Mutating a minibinder against GldD

The target is the gliding motility lipoprotein GldD from Lutibacter: MKNILLVIIILFASCKPCQTINYTLSNPVSAKTMNCPENGDCSLELIPNKSLEFKKDEFGISYPIITEGNKTILKYTYNRNPITNIQDSNYTEIVYAELDKTIEEISLTSKELQTIKLYFGRLCYCKGETGFYPIKNGNFKMVKSGKNNLIIDIEFEISEVPQIISKISETISLKSNKTN

The starting binder has 75 residues: MEYVEMVKEAAEEYGIDVKFTDDYEIYESSDNLVLVVKTEDGTLFHAFYEKDEDGNFKLVYFIKRSKGDSYMYRV

In silico complex, binder last:
């Protein structure tokens, strides 16, 4: 009565390759950009230990609030050179996002872009065409490259205001920037 | 308050004569400050400040906002 099955237990519990560790920043890092429009400067920064929120004013225009927190802010900035002899010719575009403290690979499309608070800012002396706007059309991709690098690709379209920057493709090192 | 006076003085250099109310919001972190303040005629000012090398907040720009209109002024 009781036939105990001989179970050949194959004990090869191979752990799939352990995932590479996620990045955690202690200090801000930045990258020079390779494809900045002429007559301006472009930079991409990752700023740890912050919290990003966009509040909307009574006229429906958003503005950023940056406070101490446990997130990482992505800030891309395009600054056009001022025009000689025109004092109010300064022009800036900004892209903001809020990433987790531990930076992981991300691939998001239009409907998902607000999960990282992806916003476009236009700052200029230009009637009615300044402020911050949610990016609702585009994609955001962040992938690892080698041990200490991220490749960040953002493509987007804004209809509320003019834009110069519609594509960001940068490689950023997560090691500390050089001190000088 | 000091920050409201800073944006008032900057606006006056642009020829903007403003009377701010006591209706304001301030948001401060270790390296930036945002002031949102209303004027008596119903416009809003958004002022952005950054720390200088001495640890003092300096006004960088402000945005004057009304219904359907907004302008950024760099300081």
């Amino acid at each position: 009565m009781k036939n105990i099955l001989l179970v050949i237990i194959i004990l090869f519990a191979s752990c799939k390759p352990c995932q590479t560790i996620n990045y955690t920043l202690s200090n801000p890092v930045s990258a020079k950009t390779m494809n900045c429009p002429e007559n301006g400067d472009c930079s991409l920064e990752l700023i740890p230990n912050k919290s990003l929120e966009f509040k909307k004013d009574e006229f429906g225009i958003s503005y950023p609030i940056i406070t101490e927190g446990n997130k990482t802010i992505l800030k891309y900035t395009y600054n056009r050179n001022p025009i000689t002899n025109i004092q109010d010719s300064n022009y800036t575009e900004i892209v903001y996002a809020e990433l987790d403290k531990t930076i992981e690979e991300i691939s998001l499309t239009s409907k998902e872009l607000q999960t990282i608070k992806l916003y476009f800012g236009r700052l200029c002396y230009c009637k009615g065409e300044t402020g911050f706007y949610p990016i609702k059309n585009g994609n955001f991709k962040m992938v690892k490259s080698g041990k200490n690098n991220l490749i960040i690709d953002i493509e987007f379209e804004i209809s509320e205001v003019p834009q110069i920057i519609s594509k960001i493709s940068e490689t950023i090192s997560l090691k500390s920037n050089k001190t000088n | 308050m000091e920050y409201v006076e800073m944006v008032k003085e900057a606006a006056e250099e642009y020829g903007i004569d403003v009377k701010f109310t006591d209706d304001y919001e301030i948001y401060e972190s270790s390296d930036n400050l945002v002031l949102v303040v209303k004027t008596e005629d119903g416009t809003l000012f958004h002022a952005f400040y950054e720390k200088d090398e001495d640890g003092n907040f300096k006004l960088v720009y402000f945005i004057k906002r009304s219904k359907g209109d907004s302008y950024m002024y760099r300081v």

The binder presents a sheet to two neighbouring parts of the target. Its first three strands meet the stretch from K50 to E68, where charged side chains flank F59, Y63, I65 and I66. Its last strand and tail reach target residues around N90 and the loop beginning at L123. All structures and effects on binding described here are computed predictions, and none is measured.

Design 1. H46F changes a histidine on binder strand 3 that hydrogen-bonds to target D57 and rests against D57 and Y63. The modelled interaction gets stronger, and this becomes the parent sequence. Phenylalanine gives up the hydrogen bond but keeps both neighbours, while binder I63 and R65 pick up contacts with target T130. Nonpolar ring packing probably matters more here than the polar bond.

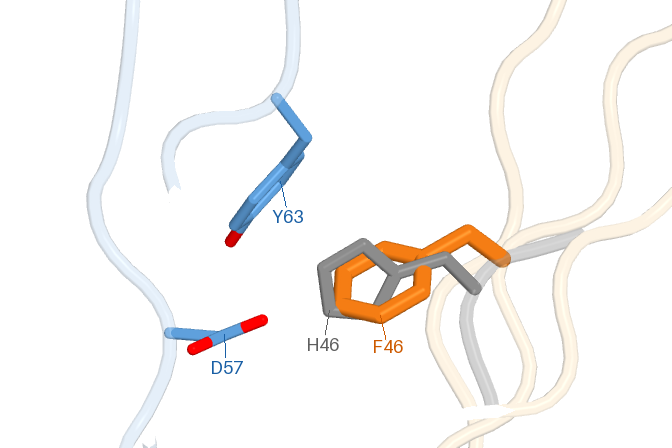
H46F beside target D57 and Y63, with the old side chain gray, the new one orange and target residues blue. Only one of the repeated predictions is pictured each time, with dashes for its possible hydrogen bonds; only those that persist from model to model count as bonds in the text.

Design 2. M72I replaces a strand 5 methionine that lies against target N90, L123 and C124 and pairs its backbone with C124. The design ranks far worse. Isoleucine still touches L123 and C124 but loses N90 and the backbone pairing. A short side chain branching near the backbone seems to fit this space poorly.

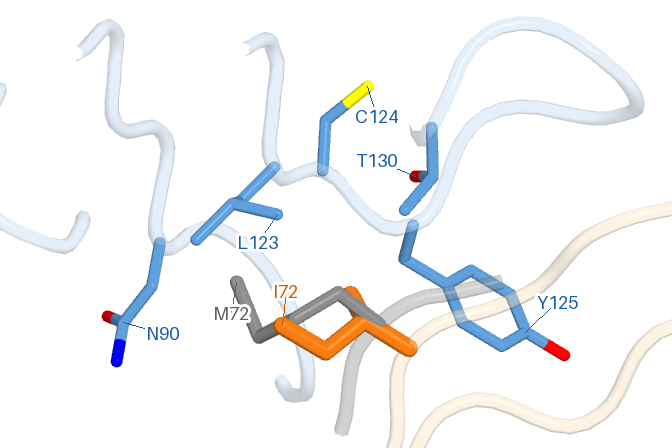
M72I with target N90, L123, C124, Y125 and T130.

Design 3. Y27D+S66Y+M72W alters that same methionine, a strand 1 tyrosine lying on target K55 and I65, and a strand 4 serine that grazes F59. By the score it is far inferior, and the binder has no reliable placement. Lost tyrosine packing or crowding by the new rings could be responsible, but the mutations cannot be separated.

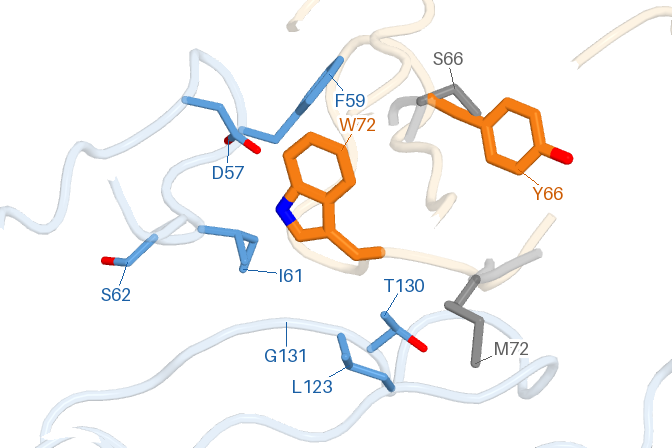
S66Y and M72W overlaid on the parent's pose, near target F59, I61, L123 and T130.

Design 4. Y14S shortens a tyrosine on the binder's helix that touches target Q87. The ranking hardly moves, and the parent sequence stays. Serine makes no lasting contact with the target, so this peripheral interaction appears dispensable.

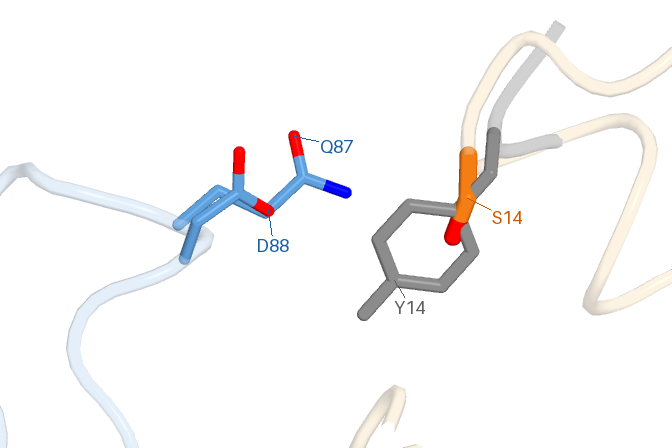
Y14S near target Q87 and D88.

Design 5. K67Y puts a ring in place of a binder loop lysine that leans on target F59. The modelled interaction gets weaker. Tyrosine also reaches F59, but binder I63, R65 and S70 lose contacts with target T130 and G128. The ring may unsettle the way this part of the binder meets that loop.

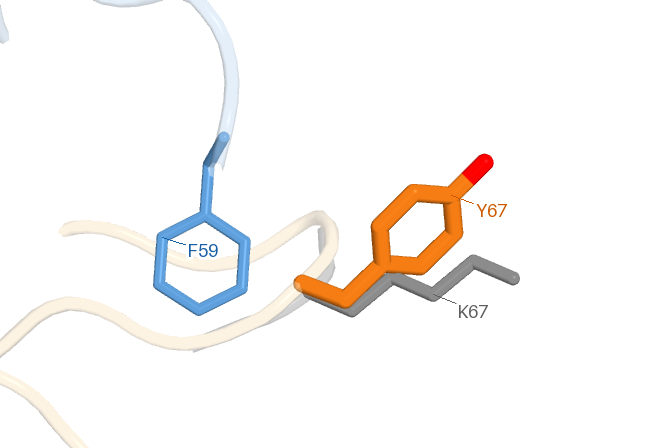
K67Y beside target F59.

Design 6. E28I+I63W+M72F changes a strand 1 glutamate that brushes target I66 to E68, a strand 4 isoleucine on T130, and the methionine on N90, L123 and C124. It ranks better, and all three mutations pass into the parent sequence. Binder I28 remains marginal, but W63 spreads over target Y63, L123, T130 and F132, and F72 adds Y91 and T92 to the methionine's partners. Binder E25 and Y27 gain hydrogen bonds, while contacts with target K127 lapse. Broader aromatic packing around L123 is a plausible explanation, though no mutation can be credited alone.

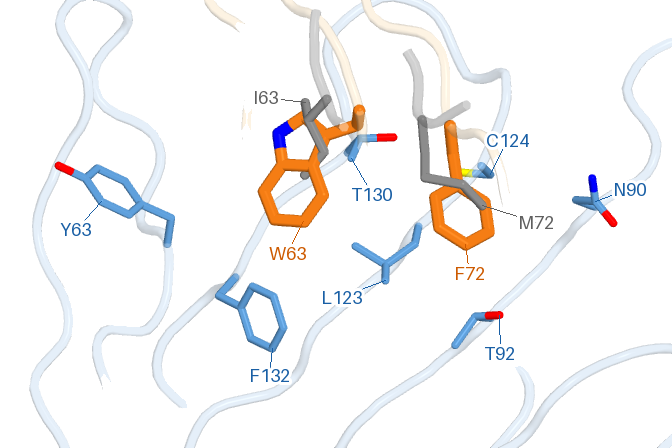
I63W and M72F among target Y63, N90, T92, L123, C124, T130 and F132.

Design 7. N56D adds a negative charge at a strand 4 position with no persistent target contact. The result is level with the parent sequence, which is retained. Aspartate is equally detached from the target, and binder Y61 slips off target I94 at no evident cost.

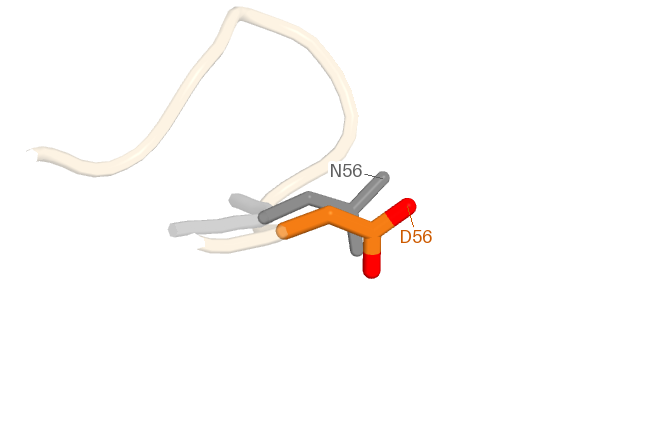
N56D, with no target residue close enough to draw.

Design 8. K67R exchanges the loop lysine, now only just reaching target F59, for another basic residue. The modelled interaction is essentially unchanged, so lysine stays. Arginine lies more fully against F59 without benefit. Taken with K67Y, this suggests that the position tolerates a flexible, charged chain better than a rigid ring.

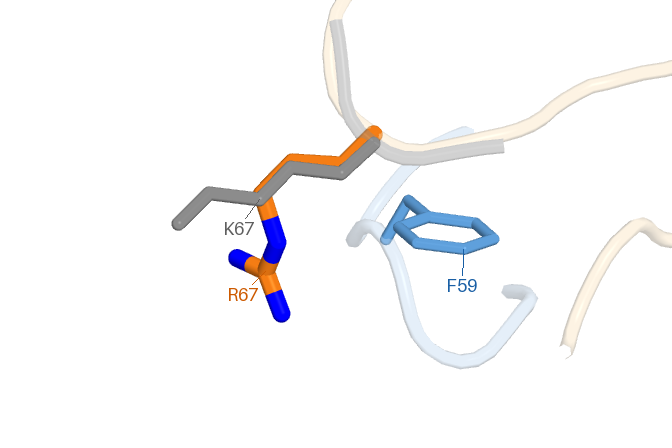
K67R beside target F59.

Design 9. F46K replaces the phenylalanine resting on target D57 and Y63. The design ranks far worse, with no dependable docked arrangement. Lysine could in principle pair with D57, but the order of phenylalanine, then histidine, then lysine suggests that this spot favors a flat, nonpolar ring.

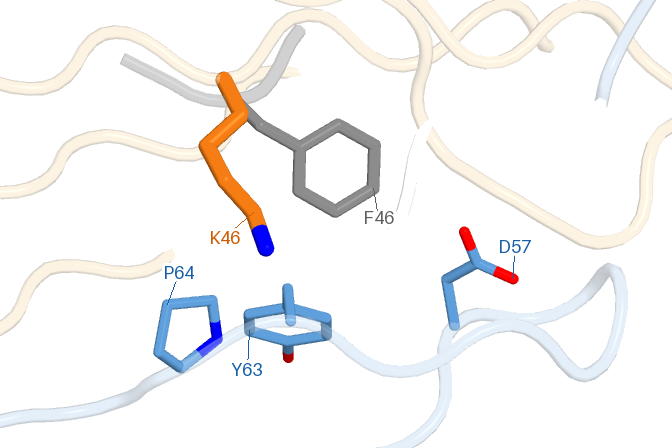
F46K overlaid on the parent's pose, with target D57, Y63 and P64.

Design 10. N32S trims a strand 2 asparagine that sits against target I66. This design is superior by the score and becomes the parent sequence. Serine makes only glancing contact with I66. Farther away, binder Y71 gains a hydrogen bond to target D88, and S70 loses one to the E129 backbone. These contacts do not clearly explain the gain.

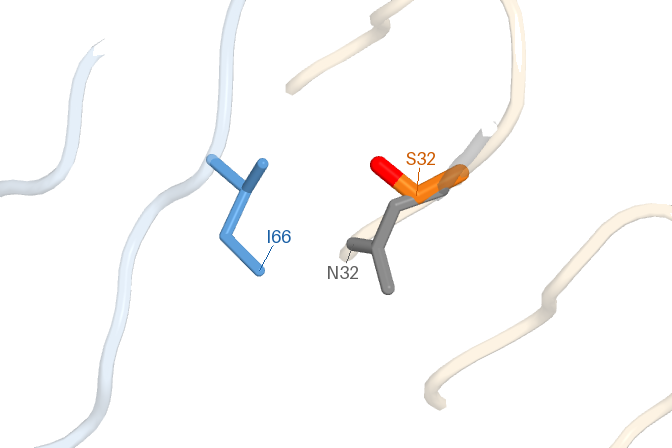
N32S beside target I66.

Design 11. F48M swaps a strand 3 ring lying on target P64 for a flexible chain. The modelled interaction gets much weaker. Methionine touches I66 instead, and nearby contacts rearrange, with binder S29 and S30 both losing target K50. Aromatic rings pack well on proline, and this pairing may help hold the neighbouring strands in position.

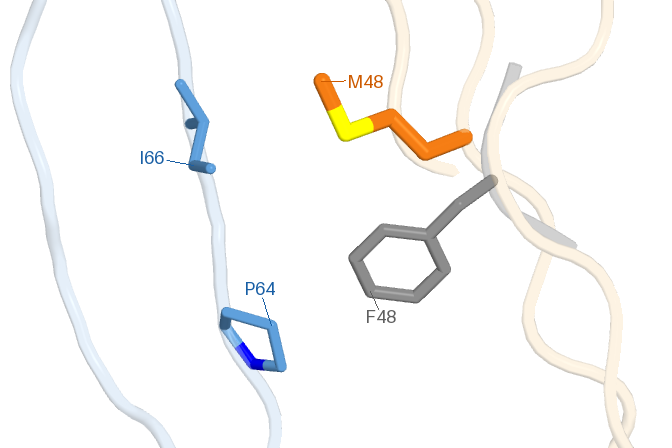
F48M with target P64 and I66.

Design 12. S30V+F72L+R74F changes a loop serine hydrogen-bonded to target K50 and E68, the phenylalanine spanning N90 to T92, L123 and C124, and a tail arginine on P82 and N90. It falls far below the parent sequence in rank. Valine keeps the backbone bond to E68 but cannot make the side-chain bonds, leucine retains only L123 and C124, and F74 scarcely reaches N90. Leucine's reduced footprint recalls M72I, although any of these losses could contribute.

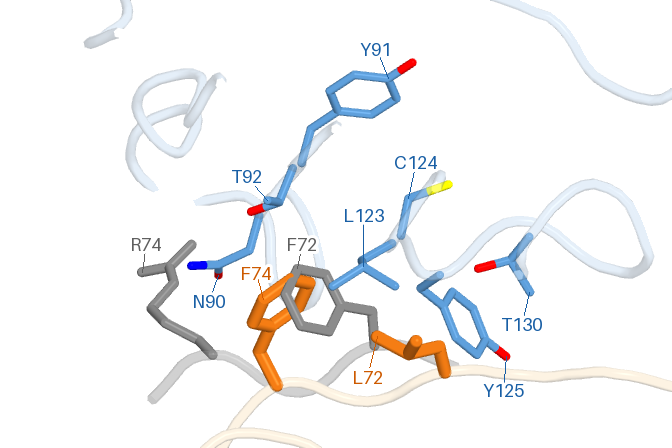
F72L and R74F with target N90, Y91, T92, L123 and C124.

Design 13. Y27M+S70T+R74K alters the tyrosine that bonds to target K55 and covers I65 and T67, a strand 5 serine bonded to G128 and T130, and the arginine on P82 and N90. The design is far inferior by the score, and its position on the target is uncertain. Like design 3, it removes Y27, which hints that the tyrosine matters without isolating its effect.

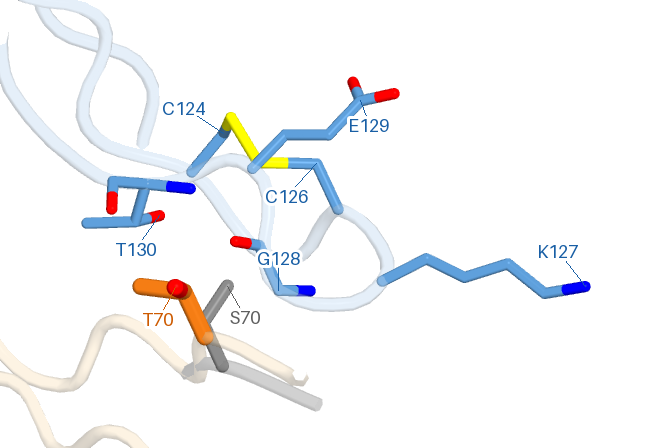
S70T overlaid on the parent's pose, beside target C124 and C126 to T130.

Design 14. L44Y enlarges a strand 3 leucine seated against target D57 and F59. It ranks much worse. Tyrosine contacts E58 and F59 instead, binder F46 shifts from target D57 toward P64, and R65 loses its bond to the T130 backbone. The ring is probably too large to fit without displacing its neighbours, and the new contacts do not compensate.

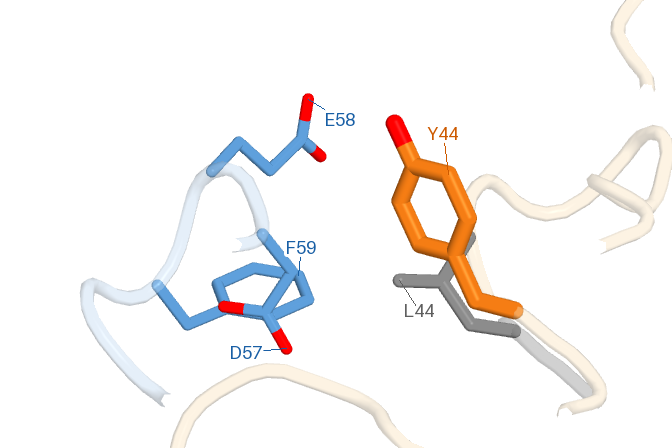
L44Y with target D57, E58 and F59.

Design 15. S70N lengthens the serine that hydrogen-bonds to the backbone of target G128 and T130 and to the T130 side chain. The modelled interaction weakens. Asparagine merely touches T130, with none of those bonds left. A small hydroxyl side chain seems to suit the tight geometry of this loop better than an amide.

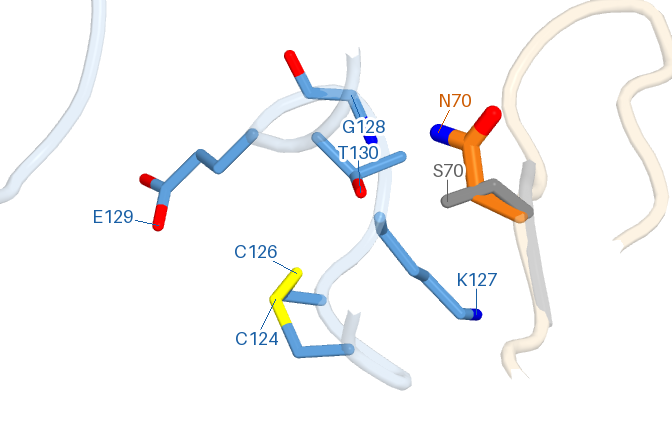
S70N beside target C124 and C126 to T130.

Design 16. V36A shrinks a strand 2 valine that contacts target Y63. The ranking drops sharply. Alanine hardly reaches the ring, and at the other end of the interface binder F72 gains a backbone bond to target C124 while Y73 loses one to N90. Removing two methyl groups probably leaves a gap beside Y63, and alanine is also a poorer strand former.

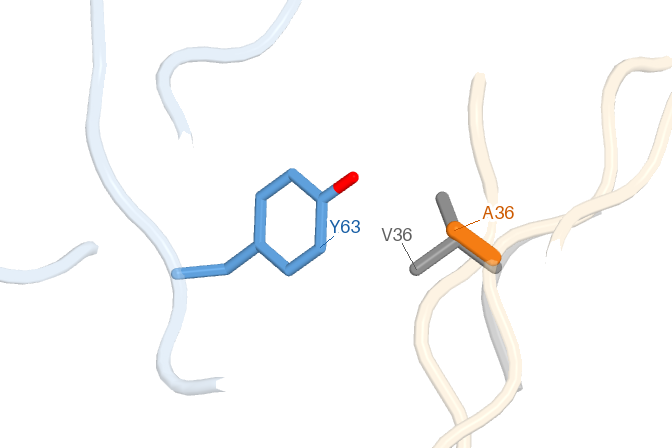
V36A beside target Y63.

Design 17. S30D+F48L+S66N replaces the serine bonded to target K50 and E68, the phenylalanine on P64, and the serine at the edge of F59. It ranks far worse and yields no trustworthy pose. Aspartate may be repelled by E68, and losing the ring at 48 was costly in design 11, but the individual contributions are unknown.

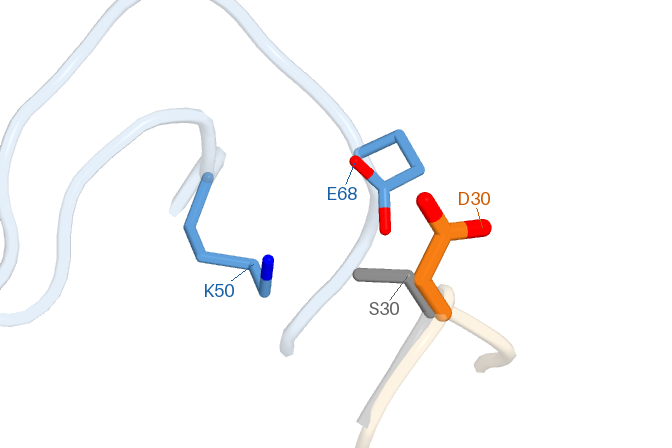
S30D overlaid on the parent's pose, with target K50 and E68.

The best sequence overall is design 10, carrying E28I+N32S+H46F+I63W+M72F. It ranks far better than the start, and its interface is predicted with confidence: MEYVEMVKEAAEEYGIDVKFTDDYEIYISSDSLVLVVKTEDGTLFFAFYEKDEDGNFKLVYFWKRSKGDSYFYRV

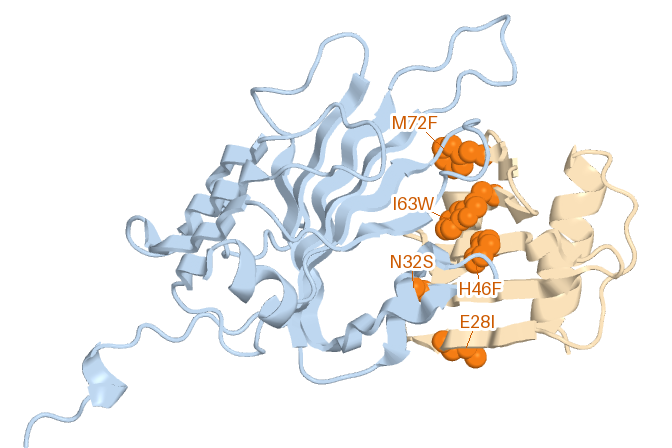
The final complex, with the target pale blue, the binder pale orange and side chains that differ from the start as orange spheres.

The predictions favor closely fitted nonpolar packing on the target's D57 to P64 stretch. Single mutations support phenylalanine at binder position 46 against target Y63, valine at 36 beside the same ring, phenylalanine at 48 on P64, and leucine at 44 between D57 and F59. Around target L123 they favor binder W63 and F72, although these were only introduced together with E28I.

The predicted polar contacts call for small or well-placed side chains. Serine is preferred over asparagine at binder 70, against the G128 to T130 loop, and also at 32, for less clear reasons. Binder S30, which bonds to target K50 and E68, and Y27, which meets K55 and I65, look worth keeping, though neither was changed alone. Salt bridges from binder E25, D31, K38, E50 and R65 to target K55, K50, E58, K75 and D57, respectively, complete the modelled interface but were not tested. Binder positions 14 and 56 tolerate the changes tried, and 67 accepts lysine or arginine. The predictions argue against lysine at 46, tyrosine at 44 or 67, alanine at 36, isoleucine at 72, and giving up the ring at 48.